User: The target is esterase TesA from Clostridiaceae: MKIVCVGDSLTYGYGVLGAECWVELVKNKLNIPIINKGVNGDTTAGMLSRSYIDVIKNNPTHVIIMGGTNDFIANRSLNMVRDNITELVKESLIYNISPIIGIEMPIDKILAERKWSADSDYDRINSLIEDYKEWILKFSADNNISCIDFHSCFKENLKIKTGKELYIDGLHPTAFGHQLMAECVYDILKP

The starting minibinder is: MTREELEDLYREAMESGDIESLLEFLRTVVQEQQDENPGSEEVDRLARAYWRFSRFYYEHMDNGDNSEENREKLRELFEEFLDILEKLN

Modelled complex:
């Protein structure tokens, strides 16, 4: 098994040490080759533009595709994001790579307004993330592909933990948040 | 880089057969635009134009199929990328 993770800052591991990133945690726990192709600030169009070099040329057995929150922050429509993710999935299947779609966690509005940007409509962005989650669940089921539900993972933990325990700035996970993400990925990938 | 310089790089790549070096360079151009203008709709359009260009090469021409029809289509996709790039500058 060889995995490529293509995504944005949530995959890159912005704000934590390399050893604390969920990608590295999963790589070490499963003792398998995993290549991190997260790029800070990337949109799904950006991911699509580099997918051949970052994913196909590395000849992985699996690709974990996670992106879309930056698109919504930049006021892109859900349709545009869905189209780009669909093309990433199609490309993977053509080259006999098993796609796995990551469902992004919600933004913590209060932290994001204070520590990231006061200028974004986080209620609207979170509503789009919810609609996108529903689409990913249906799309994955319809196409018999796997998904990793980081959204539900974070929502459940927020019932007993504070936003500051999971998020640095309302968008990017803490080291603890990355541990939770790694457990979600491990649960999907373990035999 | 000017449009003329990019056109020269394209012609050199087509003459040498080293399209992959051109693709790597254009990817850096897209990345620079993304870094300078994060979340820009025009940069997203550039990224998708690059993707259409690179996909066509890998699907139809990386196997050595240099038919006139394929060369014409590849050129068309390259021109679309350049048109968007000029609009950003």
């Amino acid at each position: 098994m060889k995995i490529v993770c293509v995504g944005d800052s949530l995959t890159y591991g912005y704000g934590v040490l390399g050893a604390e990133c969920w990608v590295e945690l999963v790589k070490n726990k499963l003792n398998i080759p995993i290549i991190n192709k997260g790029v800070n600030g990337d949109t799904t169009a950006g991911m699509l533009s580099r997918s051949y070099i970052d994913v196909i040329k590395n000849n992985p057995t699996h690709v974990i595709i996670m992106g879309g929150t930056n698109d919504f922050i930049a006021n892109r429509s859900l349709n545009m994001v869905r189209d780009n993710i669909t093309e990433l999935v199609k490309e993977s299947l053509i080259y006999n790579i098993s796609p796995i779609i990551g469902i992004e966690m919600p933004i913590d509005k209060i932290l994001a307004e204070r520590k990231w940007s006061a200028d974004s409509d986080y209620d609207r962005i979170n509503s789009l993330i919810e609609d996108y989650k529903e689409w990913i669940l249906k799309f994955s089921a319809d196409n018999n592909i796997s998904c990793i539900d980081f959204h539900s993972c974070f929502k459940e933990n927020l019932k007993i933990k504070t936003g500051k325990e999971l998020y640095i700035d309302g968008l990017h996970p803490t080291a603890f948040g990355h541990q939770l993400m790694a457990e979600c990925v491990y649960d999907i990938l373990k035999p | 880089m000017t449009r003329e310089e990019l056109e020269d790089l394209y012609r050199e790549a087509m003459e040498s057969g080293d399209i992959e070096s051109l693709l790597e360079f254009l990817r850096t151009v897209v990345q620079e635009q993304q870094d300078e203008n994060p979340g820009s709709e025009e940069v997203d359009r550039l990224a998708r134009a690059y993707w259409r260009f690179s996909r066509f090469y890998y699907e139809h021409m990386d196997n050595g199929d240099n038919s006139e029809e394929n060369r014409e289509k590849l050129r068309e996709l390259f021109e679309e990328f350049l048109d968007i790039l000029e609009k950003l500058n």

All structures and binding outcomes here are computed, not measured.

Evaluate the effect of the binder mutation R48L on affinity.

Advisor: Predicted affinity increases. In the binder's third helix, R48 hydrogen-bonds to target N84, whereas leucine rests against target A45. Nonpolar contact seems to suit this spot better than a long, charged side chain. This candidate becomes the incumbent, the design that further mutations build on.

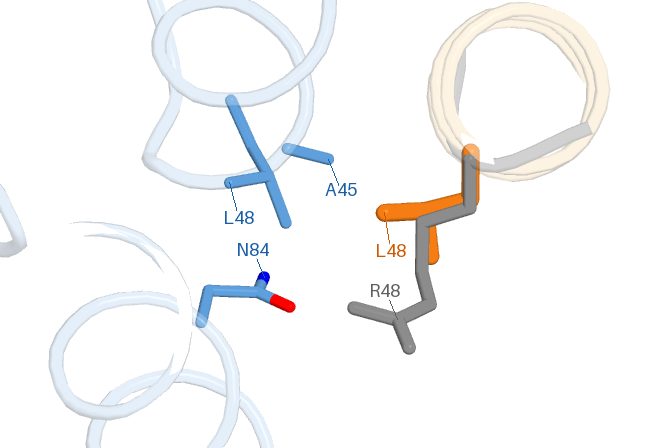
R48L near target A45, L48 and N84, with the old side chain gray, the new one orange and target residues blue. The close-ups each come from a single predicted structure, whose polar contacts are dashed; only those that persist from model to model count as bonds in the text.

User: Is E59Q likely to be harmful to binding?

Advisor: No, it is predicted to help. E59, in helix 3, has no steady partner, while the neutral glutamine hydrogen-bonds to target Y52, which may explain the gain. E59Q is kept.

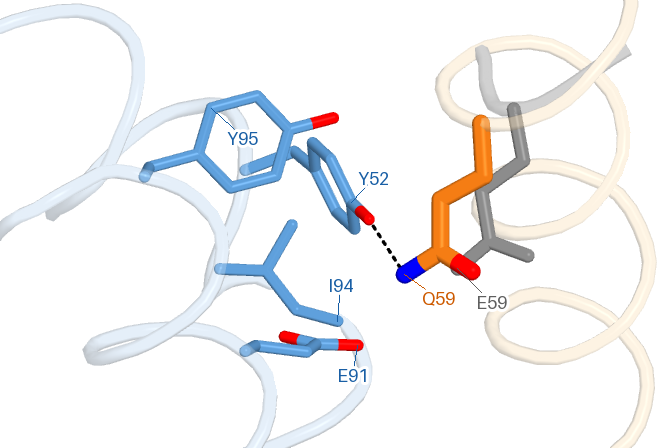
E59Q near target Y52, E91, I94 and Y95.

User: Up, down, or flat: binding after Q59G?

Advisor: Down, in the prediction. Glycine has no side chain to reach target Y52, and nothing replaces the lost hydrogen bond. Q59 stays.

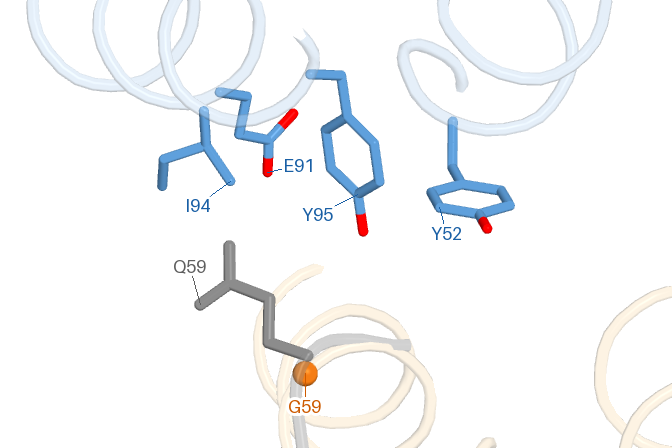
Q59G with target Y52, E91, I94 and Y95.

User: I only have budget for candidates that improve binding. Does D44H qualify?

Advisor: It doesn't; predicted binding falls sharply. D44, in helix 3, hydrogen-bonds to target T43, lies against T43 and A45, and forms a salt bridge with R76. The histidine candidate cannot be placed reliably on the target, so its contacts are unknown. A bulkier ring without the negative charge probably cannot do aspartate's jobs. D44 stays.

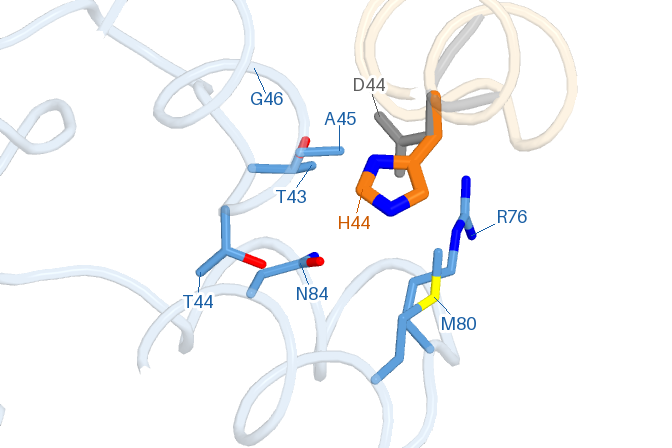
D44H laid onto the earlier design's pose, near target T43, A45 and R76.

User: Does E41R undermine what the incumbent already does well?

Advisor: Yes, modelled binding weakens. E41, in helix 3, leans on target R76. Arginine keeps that contact and adds a hydrogen bond to the target's N75 backbone, but brings two positive charges together. The bond from binder Q59 to target Y52 also goes. Repulsion may outweigh the new bond, and E41 stays.

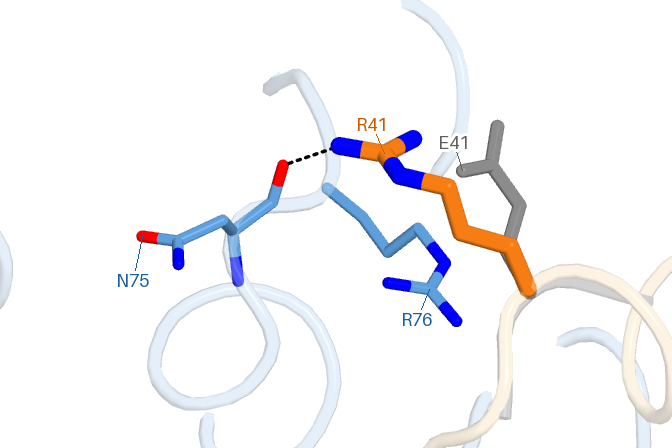
E41R beside target N75 and R76.

User: Would Q59M likely compromise the binder's hold on the target?

Advisor: Yes, the hold is predicted to loosen. Methionine trades the hydrogen bond to target Y52 for contact with I94 and Y95, and binder W51 loses touch with target E91. Glutamine's neutral, polar tip seems to suit this position better than glutamate, glycine or methionine, and it remains.

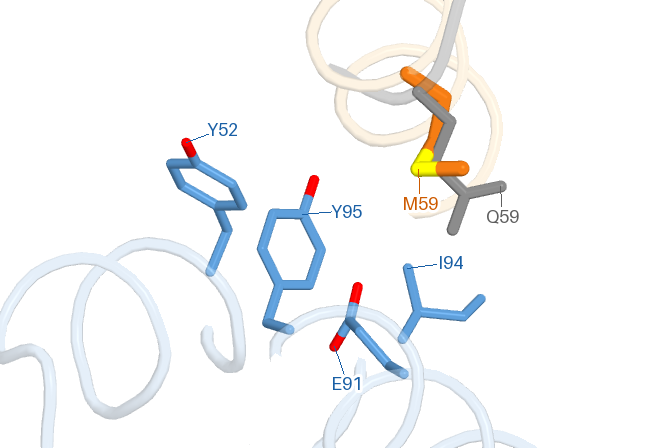
Q59M among target Y52, E91, I94 and Y95.

User: Evaluate the effect of Y58G on affinity.

Advisor: No discernible effect is predicted. Y58, in helix 3, lies against target Y52 and K57, while glycine makes a backbone hydrogen bond to target Y95. Binder L23 and Y57 now reach target Y52, and binder W51 reaches target S49. However, binder D44 stops packing against target T43, and binder Q59 loses its bond to Y52. The changes appear to cancel, so the incumbent stands.

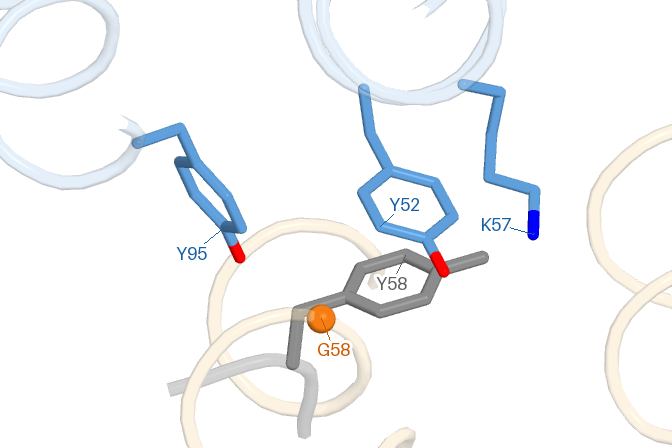
Y58G near target Y52, K57 and Y95.

User: Is L48M likely to harm binding?

Advisor: Yes, the predicted harm is large. Methionine keeps leucine's contact with target A45 and also touches the target's own L48. Elsewhere, binder W51 loses contact with target E91, and binder Q59 its bond to target Y52. The longer side chain may shift the helix, though the contacts hardly explain so large a drop. Leucine stays.

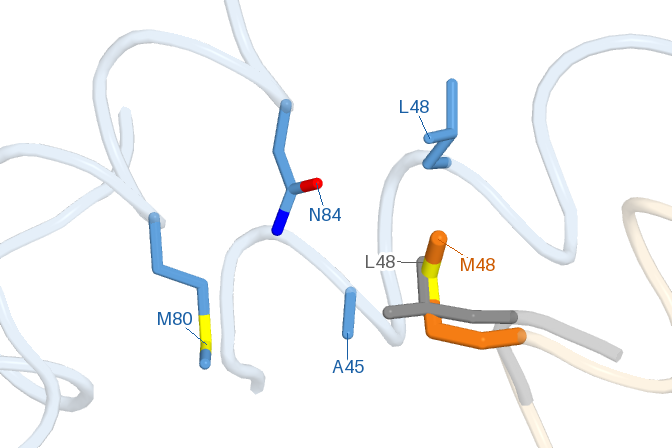
Binder mutation L48M with target A45, L48, M80 and N84.

User: Up, down, or flat: binding after G39A/E41D?

Advisor: Far down, as modelled. Binder position 39, in a loop, keeps its backbone hydrogen bond to target R76, and position 41 switches from packing against R76 to a salt bridge with it. Yet binder W51 loses its hydrogen bond and packing with target E91, and binder Q59 its bond to target Y52. Neither mutation can be blamed alone, and neither is kept.

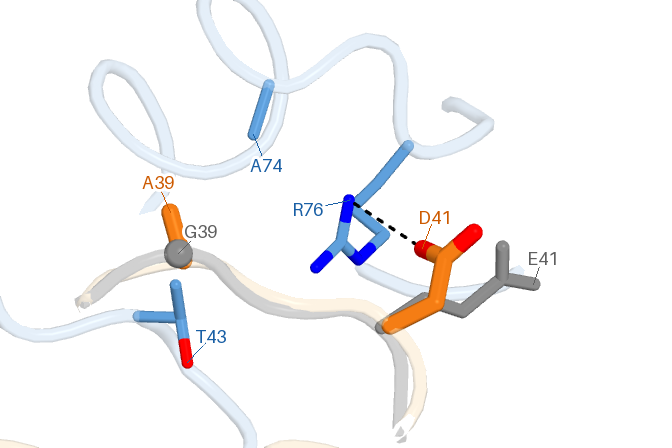
G39A/E41D near target T43, A74 and R76.

User: Does L48A earn a place in a budget reserved for improvements?

Advisor: It doesn't; expected binding drops steeply. Leucine sits against target A45, while the alanine candidate has no dependable bound arrangement. Alanine is probably too small, and since methionine and arginine also trail leucine, shape seems to matter alongside hydrophobicity. The incumbent is unchanged.

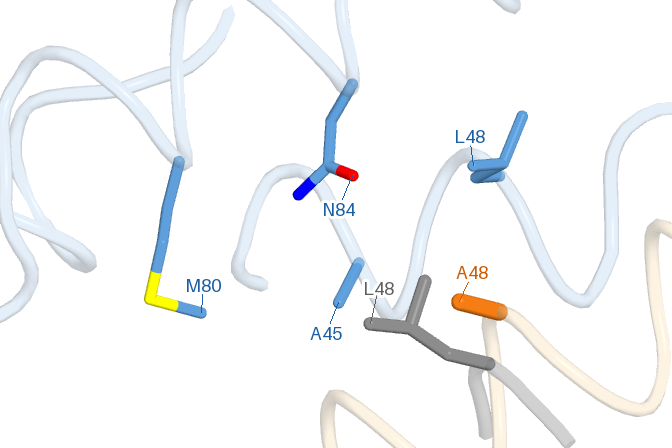
Binder mutation L48A with target A45, L48, M80 and N84.

User: Does R27I undermine the incumbent's strengths?

Advisor: No, it is predicted to build on them. R27, in helix 2, touches target R50 and I53, placing its positive charge near that of R50. Isoleucine nestles against target S49 and I53, and binder E24 gains a salt bridge with target K57. Replacing repulsion with nonpolar contact plausibly explains the gain. R27I is carried forward.

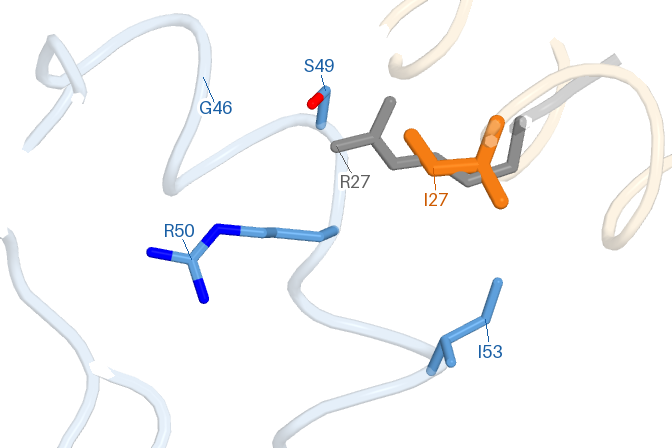
R27I near target G46, S49, R50 and I53.

User: Would E41Y likely compromise the hold?

Advisor: Unlikely; the modelled hold stays about the same. Tyrosine preserves the contact with target R76 and extends to M80, but the added surface brings no evident benefit. E41 remains.

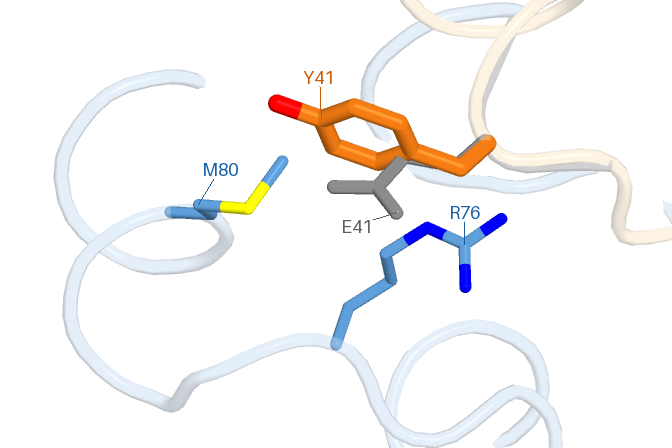
E41Y beside target R76 and M80.

User: Evaluate the effect of Y50L/Y58G on affinity.

Advisor: Computed affinity increases. In helix 3, L50 meets target S49 as tyrosine does, and G58 exchanges ring contact with target Y52 for a backbone hydrogen bond to Y95. Binder E20 settles against target I53 and K57, and binder L23 against target Y52. The binder gives up E24's salt bridge, I27's contact with target S49 and D44's packing against target T43.

Smaller side chains may let the helices seat differently. Y58G alone is neutral on an earlier incumbent and Y50L has no separate test, so the credit goes to the pair. Both are kept.

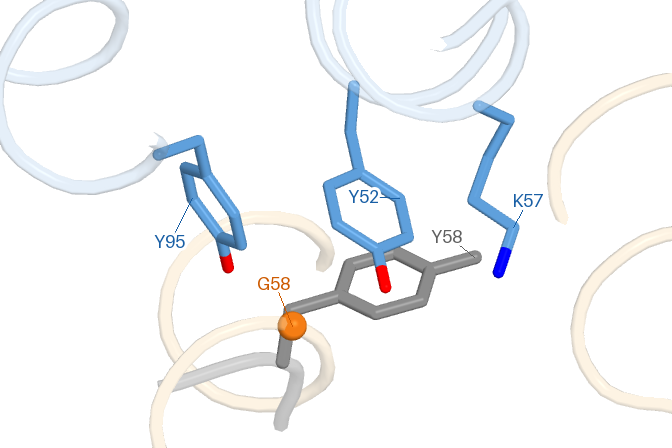
Y58G with target Y52, K57 and Y95.

User: Is E41Y/W51F likely to be harmful?

Advisor: No, it is predicted to be neutral. Y41 again adds target M80 to its R76 contact. In helix 3, F51 lies against target L48 and E87, just like tryptophan. Binder R55 gains a salt bridge with target E87, and binder Q59 a hydrogen bond to target E91, without a net advantage. The incumbent stands.

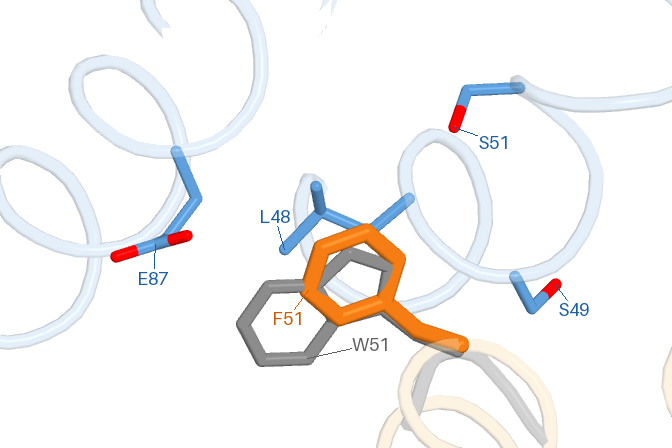
W51F near target L48, S49, S51 and E87.

User: Up, down, or flat: binding after W51F alone?

Advisor: Flat, by prediction. The smaller ring keeps the contacts with target L48 and E87, and binder R55 again pairs with E87. Phenylalanine seems an adequate substitute, but W51 stays.

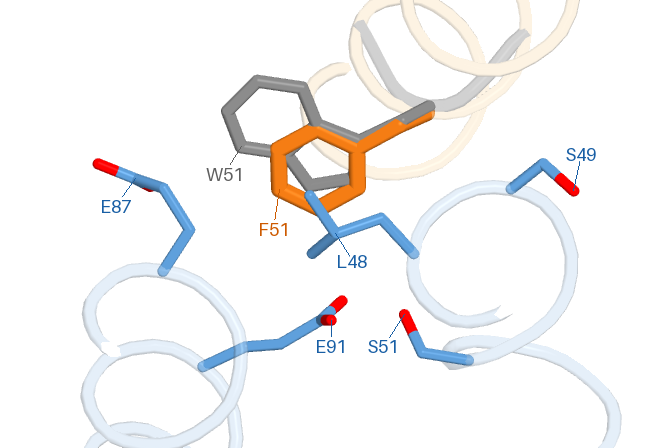
W51F with target L48, S49, S51, E87 and E91.

User: With my budget limited to improvements, does E41L/W51A qualify?

Advisor: It doesn't; predicted binding is flat. L41 takes over glutamate's contact with target R76, while A51 still touches target L48 but no longer reaches E87. A large ring at binder position 51 appears dispensable, at least alongside E41L. Neither mutation is adopted.

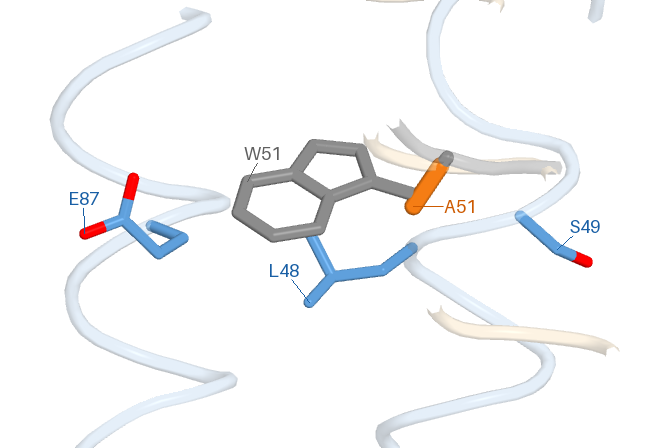
W51A near target L48, S49 and E87.

User: Which design comes out best overall?

Advisor: The one carrying R27I/R48L/Y50L/Y58G/E59Q. It is predicted to bind far better than the start, with a confidently modelled interface.

Its sequence is: MTREELEDLYREAMESGDIESLLEFLITVVQEQQDENPGSEEVDRLALALWRFSRFYGQHMDNGDNSEENREKLRELFEEFLDILEKLN

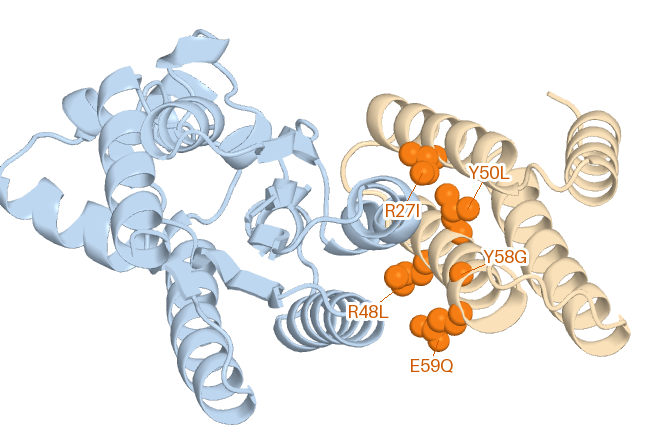
The final complex, with the target pale blue, the binder pale orange and side chains that differ from the start as orange spheres.

User: What does this target want from a binder?

Advisor: The predictions favor a polar anchor beside well-fitted nonpolar contacts. Binder D44 engages target T43 and R76, while the backbone of binder G39 and S40 also bonds to R76. Nearby, leucine is the preferred residue tried at binder position 48, against target A45. On helix 2, they favor uncharged isoleucine at 27, facing target R50 and I53.

Along helix 3, they favor L50 and G58 together, plus glutamine at 59. In the final model, binder G58 and Q59 make backbone hydrogen bonds with target Y95, binder L23, Y57 and D62 contact target Y52, and binder E20 and D62 form salt bridges with target K57. Binder positions 41 and 51 are more tolerant, accepting tyrosine and phenylalanine respectively, or leucine and alanine as a pair.

The predictions argue against positive charge near target R50 or R76, histidine at binder position 44, methionine or alanine at 48, glycine or methionine at 59, and the G39A/E41D combination.